# Mutating a helical minibinder against a Cytophagales protein

The starting design was an 84-residue minibinder that lay with helices 1 and 3 against its target, a putative signal transducing protein from Cytophagales (possibly one domain of it). All structures and binding effects here were computed, not measured.

Target sequence: MEKVMGNDWKVVYENPNEVRISIVKAVLEDCEIPAVVMNKKDSAYRFGSYQVYVNQQHLIKAIRIIQHELEFE

Starting binder: SEAERREQYREALDWLDRRIERRRARAAASSGSPETLARKLFPLAKASAKIESYRRRVDRGTLSLAELEAALHEKLRAIRRVRQ

Folding the sequences together gives this model.
């Protein structure tokens, strides 16, 4: 059973690629932002999807890091 | 599938290589002395060589996700230490 995150924890990234999720988590943790990964179990129409959560106090910094430092392309 | 997993692992290692290369280029553009440049380049070359050993493990199917995550943390830390 999937636990629901509290309202202090916000999703900052979602991707079905588990390895990209691991990269995002590692980058955030390298910047001293604790990150929690939740695995959303599939629906009949989709593969599973992963979400990365951070505490709201880190939200703006985490979003900025994700937008500017991942460069998956 | 196993093939998809290997592709995803290769993507992560390619991503690390790109970050190492960017840090190398930044060091080359900003270092004022050969000694400073050499000090920055040596650990980056070492990190690149380690990534190649990880690629061989991905090809053999012997790299776990936990090991990939540990490699991500280790190499990101090494890249951060090569700061101006």
């Amino acid at each position: 059973m999937e636990k629901v995150m509290g309202n202090d924890w916000k999703v900052v990234y979602e991707n079905p690629n588990e390895v990209r999720i691991s990269i995002v988590k590692a980058v955030l943790e390298d910047c001293e932002i604790p990150a929690v990964v939740m695995n959303k179990k599939d629906s009949a129409y989709r593969f599973g999807s992963y979400q990365v959560y951070v505490n709201q106090q880190h939200l703006i910094k985490a979003i900025r890091i994700i937008q500017h430092e991942l460069e998956f392309e | 599938s196993e093939a998809e997993r290997r592709e995803q692992y290769r993507e992560a290692l390619d991503w690390l290589d790109r970050r190492i290369e960017r840090r190398r280029a930044r060091a080359a553009a900003s270092s004022g002395s050969p000694e400073t440049l050499a000090r920055k380049l040596f650990p980056l070359a070492k990190a690149s060589a380690k990534i190649e050993s990880y690629r061989r493990r991905v090809d053999r199917g012997t790299l776990s996700l936990a090991e990939l995550e540990a490699a991500l943390h280790e190499k990101l830390r090494a890249i951060r230490r090569v700061r101006q």

The binder's Q8, Y9, A12, W15, L68, L72, H73 and L76 covered a hydrophobic strip formed by target V19, I23, A26 and V27. Around it, the binder's E11, R22 and R80 made salt bridges to target R20, E71 and D30, respectively. Mutations below always refer to the binder.

## K46R

The K46R variant was predicted to keep the strength of the starting design, which remained the running best. Neither lysine nor arginine at this helix 2 position touched the target steadily.

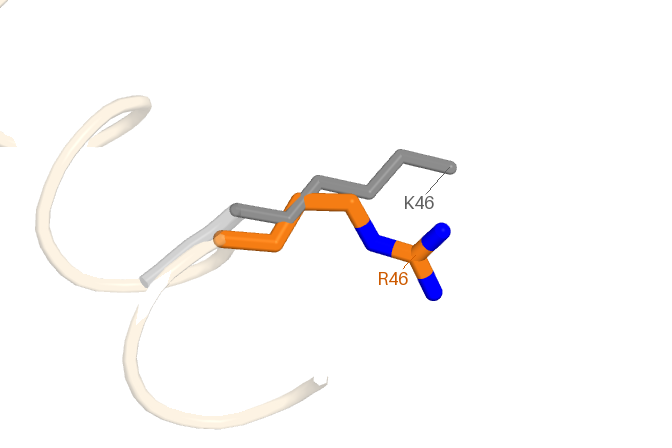
K46R, with no target residue close enough to draw; close-ups show old side chains gray, new ones orange and target residues blue. Only one of the repeated predictions is pictured each time, with dashes for its possible hydrogen bonds; the text counts only contacts that most of the models share.

## H73K

For H73K, the model expected binding to hold, and the mutation was not kept. Like histidine, this helix 3 lysine rested on target A26. It added a salt bridge to target E29 but approached the like-charged target K25, while binder L72 left target S22. These effects may have cancelled.

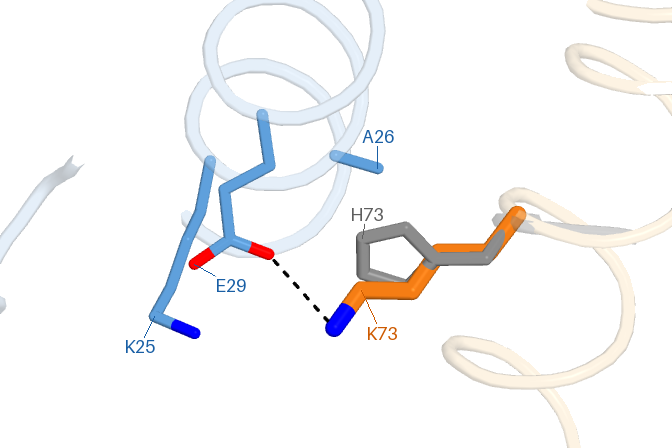
H73K with target K25, A26 and E29.

## Y9F/E11P/R19E/L65A

Predicted affinity for Y9F/E11P/R19E/L65A went down. No reliable binding arrangement emerged, leaving the cause unresolved. Proline could have disturbed helix 1 besides removing the bridge to target R20, and E19 would have brought negative charge near target E69.

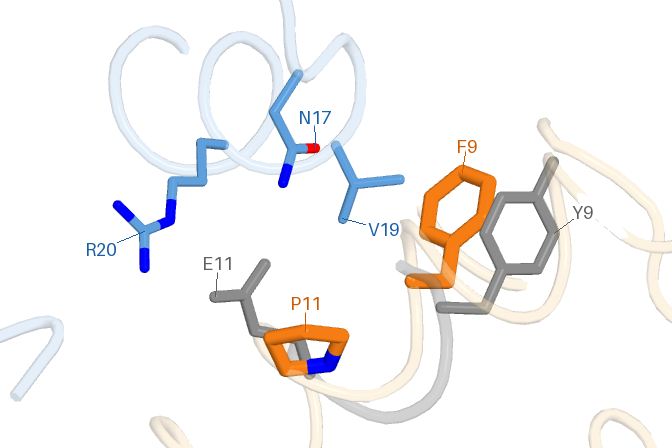
E11P and Y9F laid onto the earlier pose, with target N17, V19 and R20.

## E11M/L72F

With E11M/L72F, modelled binding deteriorated versus the running best, and the binder's placement became uncertain. Methionine could not replace glutamate's bridge to target R20, and phenylalanine may have been too bulky where leucine had fitted against target S22 and I23.

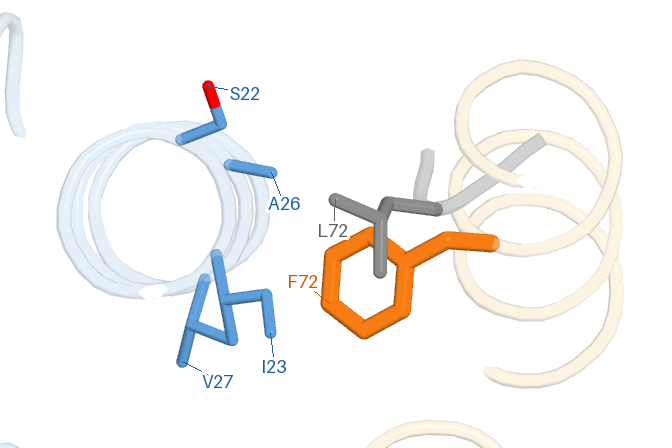
L72F with target S22, I23, A26 and V27.

## R19W/L68M/L76H

Relative to the running best, R19W/L68M/L76H worsened predicted binding and gave no dependable complex. R19 had hydrogen-bonded to the backbone of target E69, L68 had covered target V19, and L76 had covered target A26 and V27. Polar histidine plausibly suited that last patch poorly.

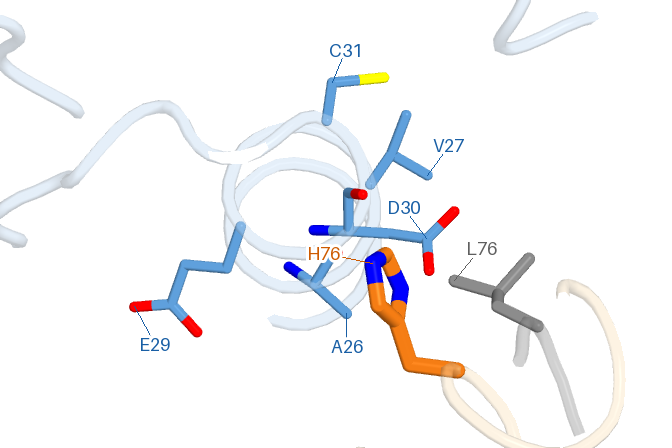
L76H laid onto the earlier pose, with target A26, V27, E29, D30 and C31.

## Q8S/R19K/L65V/R80E

Following Q8S/R19K/L65V/R80E, the binder was expected to bind more weakly, and could not be placed with confidence. The mutations shortened side chains facing target N17, E18, V19 and E69. R80E also reversed the charge opposite target D30, possibly turning attraction into repulsion.

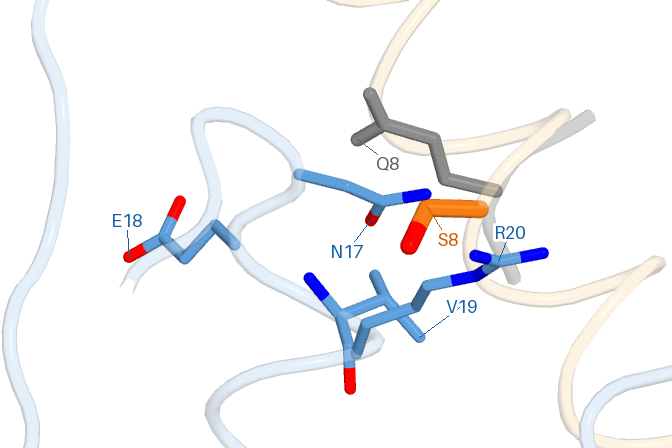
Q8S laid onto the earlier pose, with target N17, E18, V19 and R20.

## R6Q/R23G/K46R/E69Q

The modelled interaction of R6Q/R23G/K46R/E69Q gained strength, making it the running best. Only binder position 69, on helix 3, touched the target: glutamine kept the hydrogen bond to target S22 but no longer packed against it. Removing a negative charge near an acidic target may have helped, although no candidate isolated that mutation.

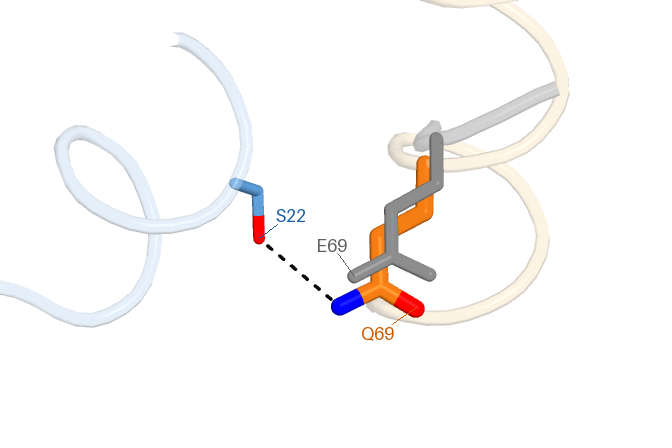
E69Q with target S22.

## A45S/H73K

For A45S/H73K, the model expected binding to fall. Position 45 stayed off the interface. H73 had by now been lying against target A26 and E29, which lysine only grazed. That looser fit might have mattered, though H73K alone had been neutral in the starting design.

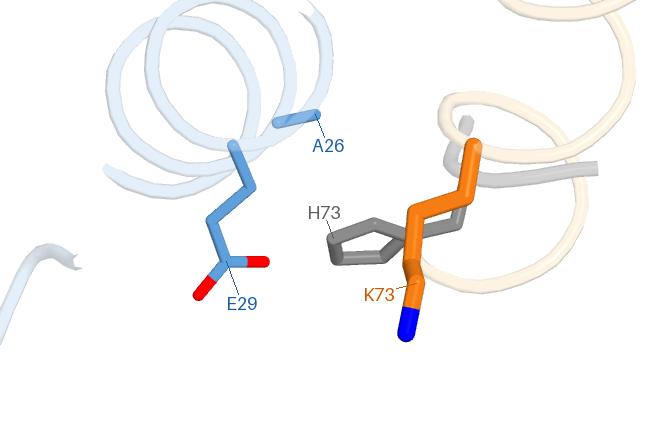
H73K with target A26 and E29.

## R19V/H73K

Predicted affinity for R19V/H73K went down sharply. Valine, unable to hydrogen-bond through its side chain, scarcely reached target E69, and K73 lay against target A26 and D30. The binder shifted: W15 left target V27 and F72 for target R20, and the new contacts apparently did not compensate.

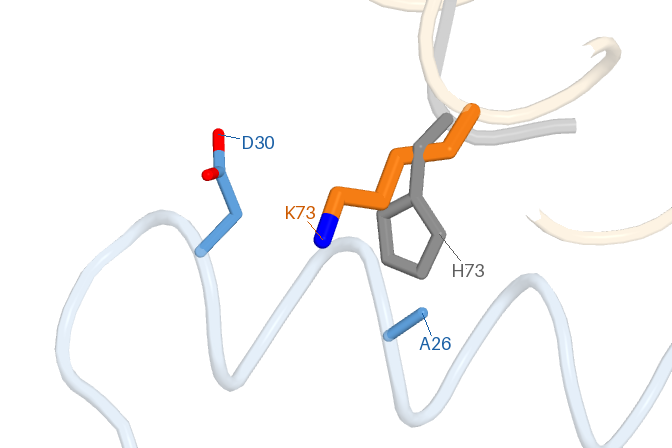
H73K with target A26 and D30, the old binder laid onto the new pose.

## Y9H

With Y9H, computed binding deteriorated greatly, and no trustworthy pose remained. This lone helix 1 mutation suggested that target V19 needed tyrosine's larger, more hydrophobic ring as cover.

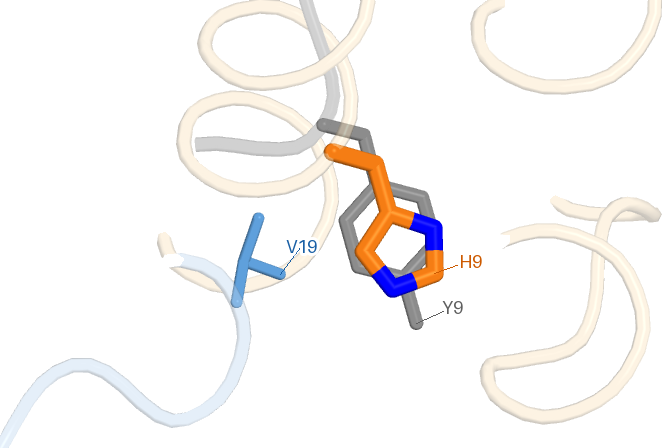
Y9H with target V19.

## R22S/L76K

Relative to the running best, R22S/L76K made predicted binding much worse and left the docking unresolved. Serine removed the charge paired with target E71, while lysine brought charge to the nonpolar target A26 and V27. Either could have been responsible.

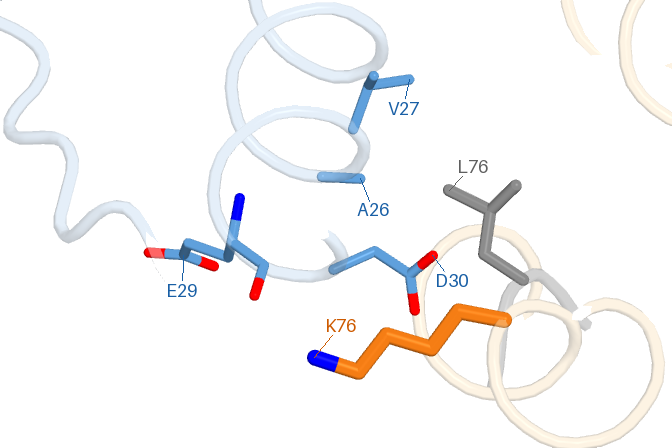
L76K laid onto the earlier pose, with target A26, V27, E29 and D30.

## E4R/A38E

Following E4R/A38E, the binder was predicted to bind more strongly, and both mutations joined the running best. Neither position, on helices 1 and 2 respectively, had a steady target contact before or after, so contacts did not explain the gain.

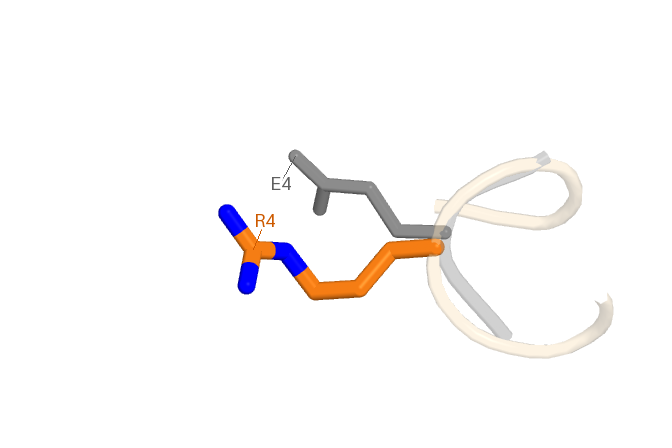
E4R, with no target residue near enough to draw.

## R18Q/L65F/L76I

The modelled interaction of R18Q/L65F/L76I lost much strength against the running best. Q18 gave up arginine's hydrogen bond to the backbone of target E71. F65 reached target V19 as well as E18, but β-branched I76 lost target V27, and binder A12 left target I23. Thinner cover of the hydrophobic strip may have contributed.

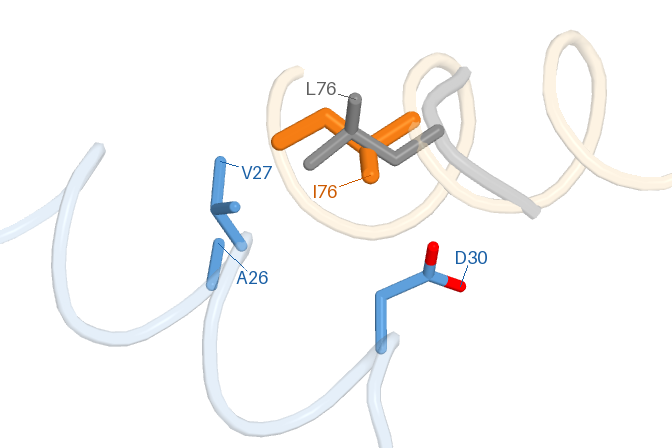
L76I with target A26, V27 and D30.

## A71L

For A71L, the model expected binding to rise, and this candidate became the running best. Neither residue at this helix 3 position contacted the target steadily, and a salt bridge that binder R19 had acquired with target E69 disappeared. The contacts offered no explanation; leucine may have steadied the binder's own fold.

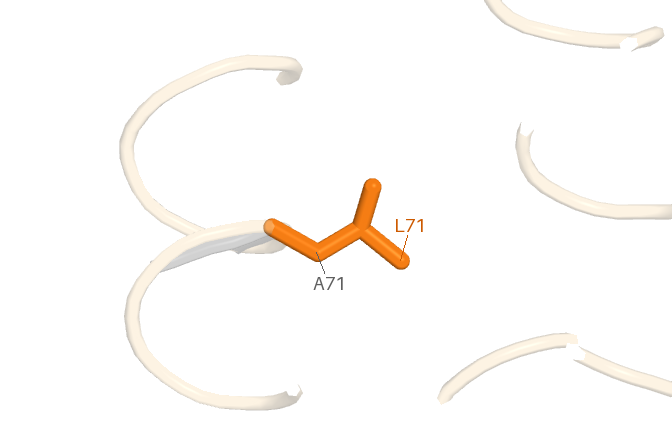
A71L, with no target residue within drawing range.

## R22L/R80Q

Predicted affinity for R22L/R80Q went down steeply. L22 made no lasting contact, Q80 only brushed target D30, and binder L76 also lost that aspartate. The salt bridges to target E71 and D30 vanished together, suggesting that these acids favored positive partners.

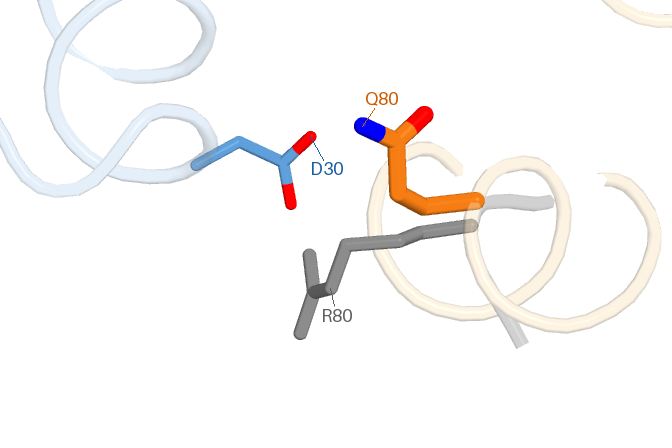
R80Q with target D30.

## E11Q/R19Y/H73F

With E11Q/R19Y/H73F, computed binding deteriorated severely. Q11 lost the bridge to target R20, Y19 lost the bond to the target E69 backbone, and F73 kept target A26 but could not reproduce histidine's hydrogen bond to target E29. Binder W15 also left target V27. A new bridge from binder R80 to target E69 seemingly could not offset these losses.

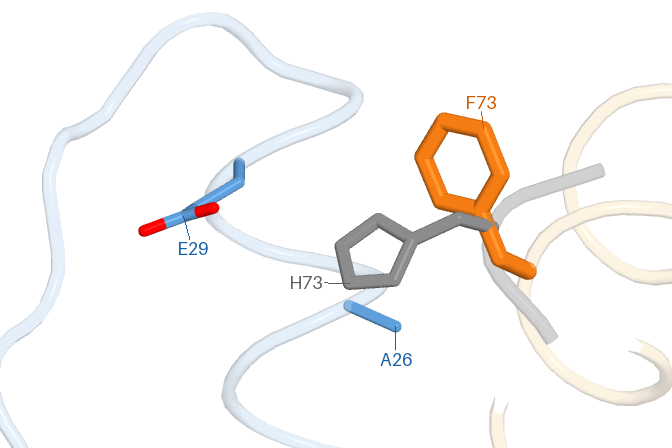
H73F with target A26 and E29.

## P43A/R57K/D59E

P43A/R57K/D59E improved predicted binding and replaced the running best. All lay on helix 2, without steady target contacts, yet binder R19 regained its salt bridge to target E69. Replacing proline may have regularized the helix, but the individual effects were not separated.

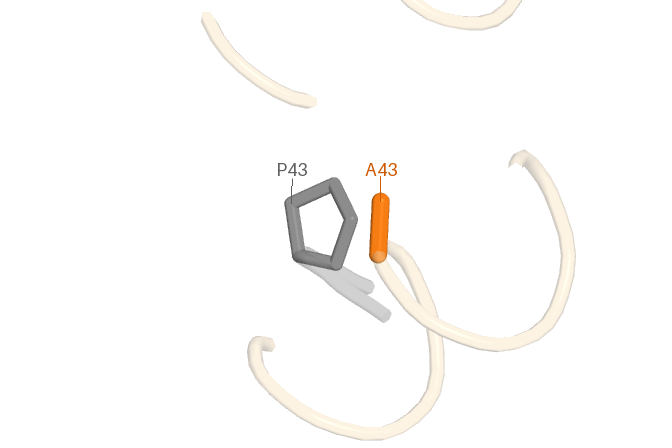
P43A, with no target residue close enough to show.

## R19Q/A70Q

Following R19Q/A70Q, the binder was expected to bind far more weakly. Position 70 stayed clear of the target. Q19 lost both the backbone hydrogen bond and the salt bridge to target E69, merely skimming target L70. Binder R5, A12 and H73 also lost interactions, suggesting that R19 had helped seat the whole interface.

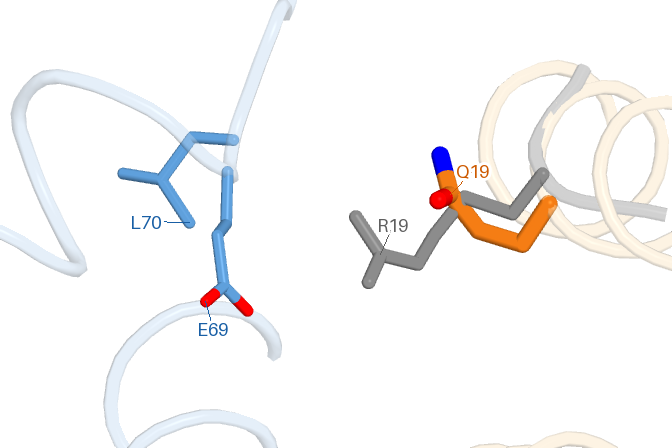
R19Q with target E69 and L70.

## The final design

The best design carried E4R/R6Q/R23G/A38E/P43A/K46R/R57K/D59E/E69Q/A71L. It had a confidently modelled interface and was predicted to bind far better than the start.

Final binder: SEARRQEQYREALDWLDRRIERGRARAAASSGSPETLERKLFALARASAKIESYRRKVERGTLSLAELQALLHEKLRAIRRVRQ

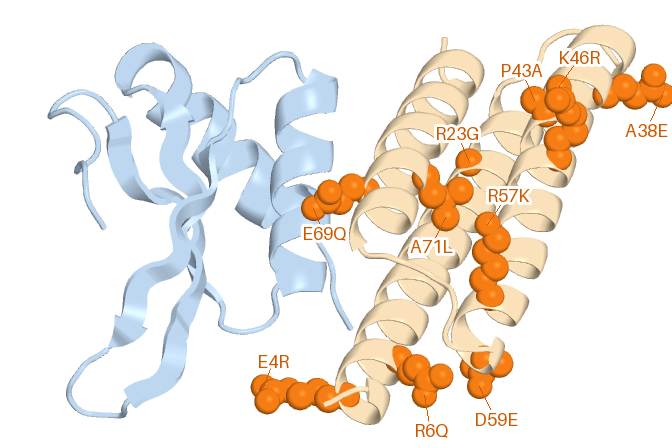
The final complex, with the target pale blue, the binder pale orange and side chains differing from the start as orange spheres.

## What the target wants

The predictions favored hydrophobic cover of the target's helical strip: binder Y9 and L68 on target V19, A12 and L72 on target I23, W15 across target I23, V27 and F72, and L76 on target A26 and V27. Y9 had the most direct support, since most other positions changed only in combination or not at all.

At the rim, they favored binder arginines at 5, 18, 19, 22 and 80, facing target E18, the E71 backbone, E69, the E71 side chain and D30, respectively. They also favored binder E11 opposite target R20, neutral Q69 at target S22, and H73 beside target A26 and E29.

The changes to avoid were polar or charged residues on the hydrophobic strip and the removal of rim charges. Every candidate replacing binder R19 fared worse, though each carried other mutations. Predicted gains came from leaving these contact residues in place and, apart from E69Q, mutating positions that did not touch the target.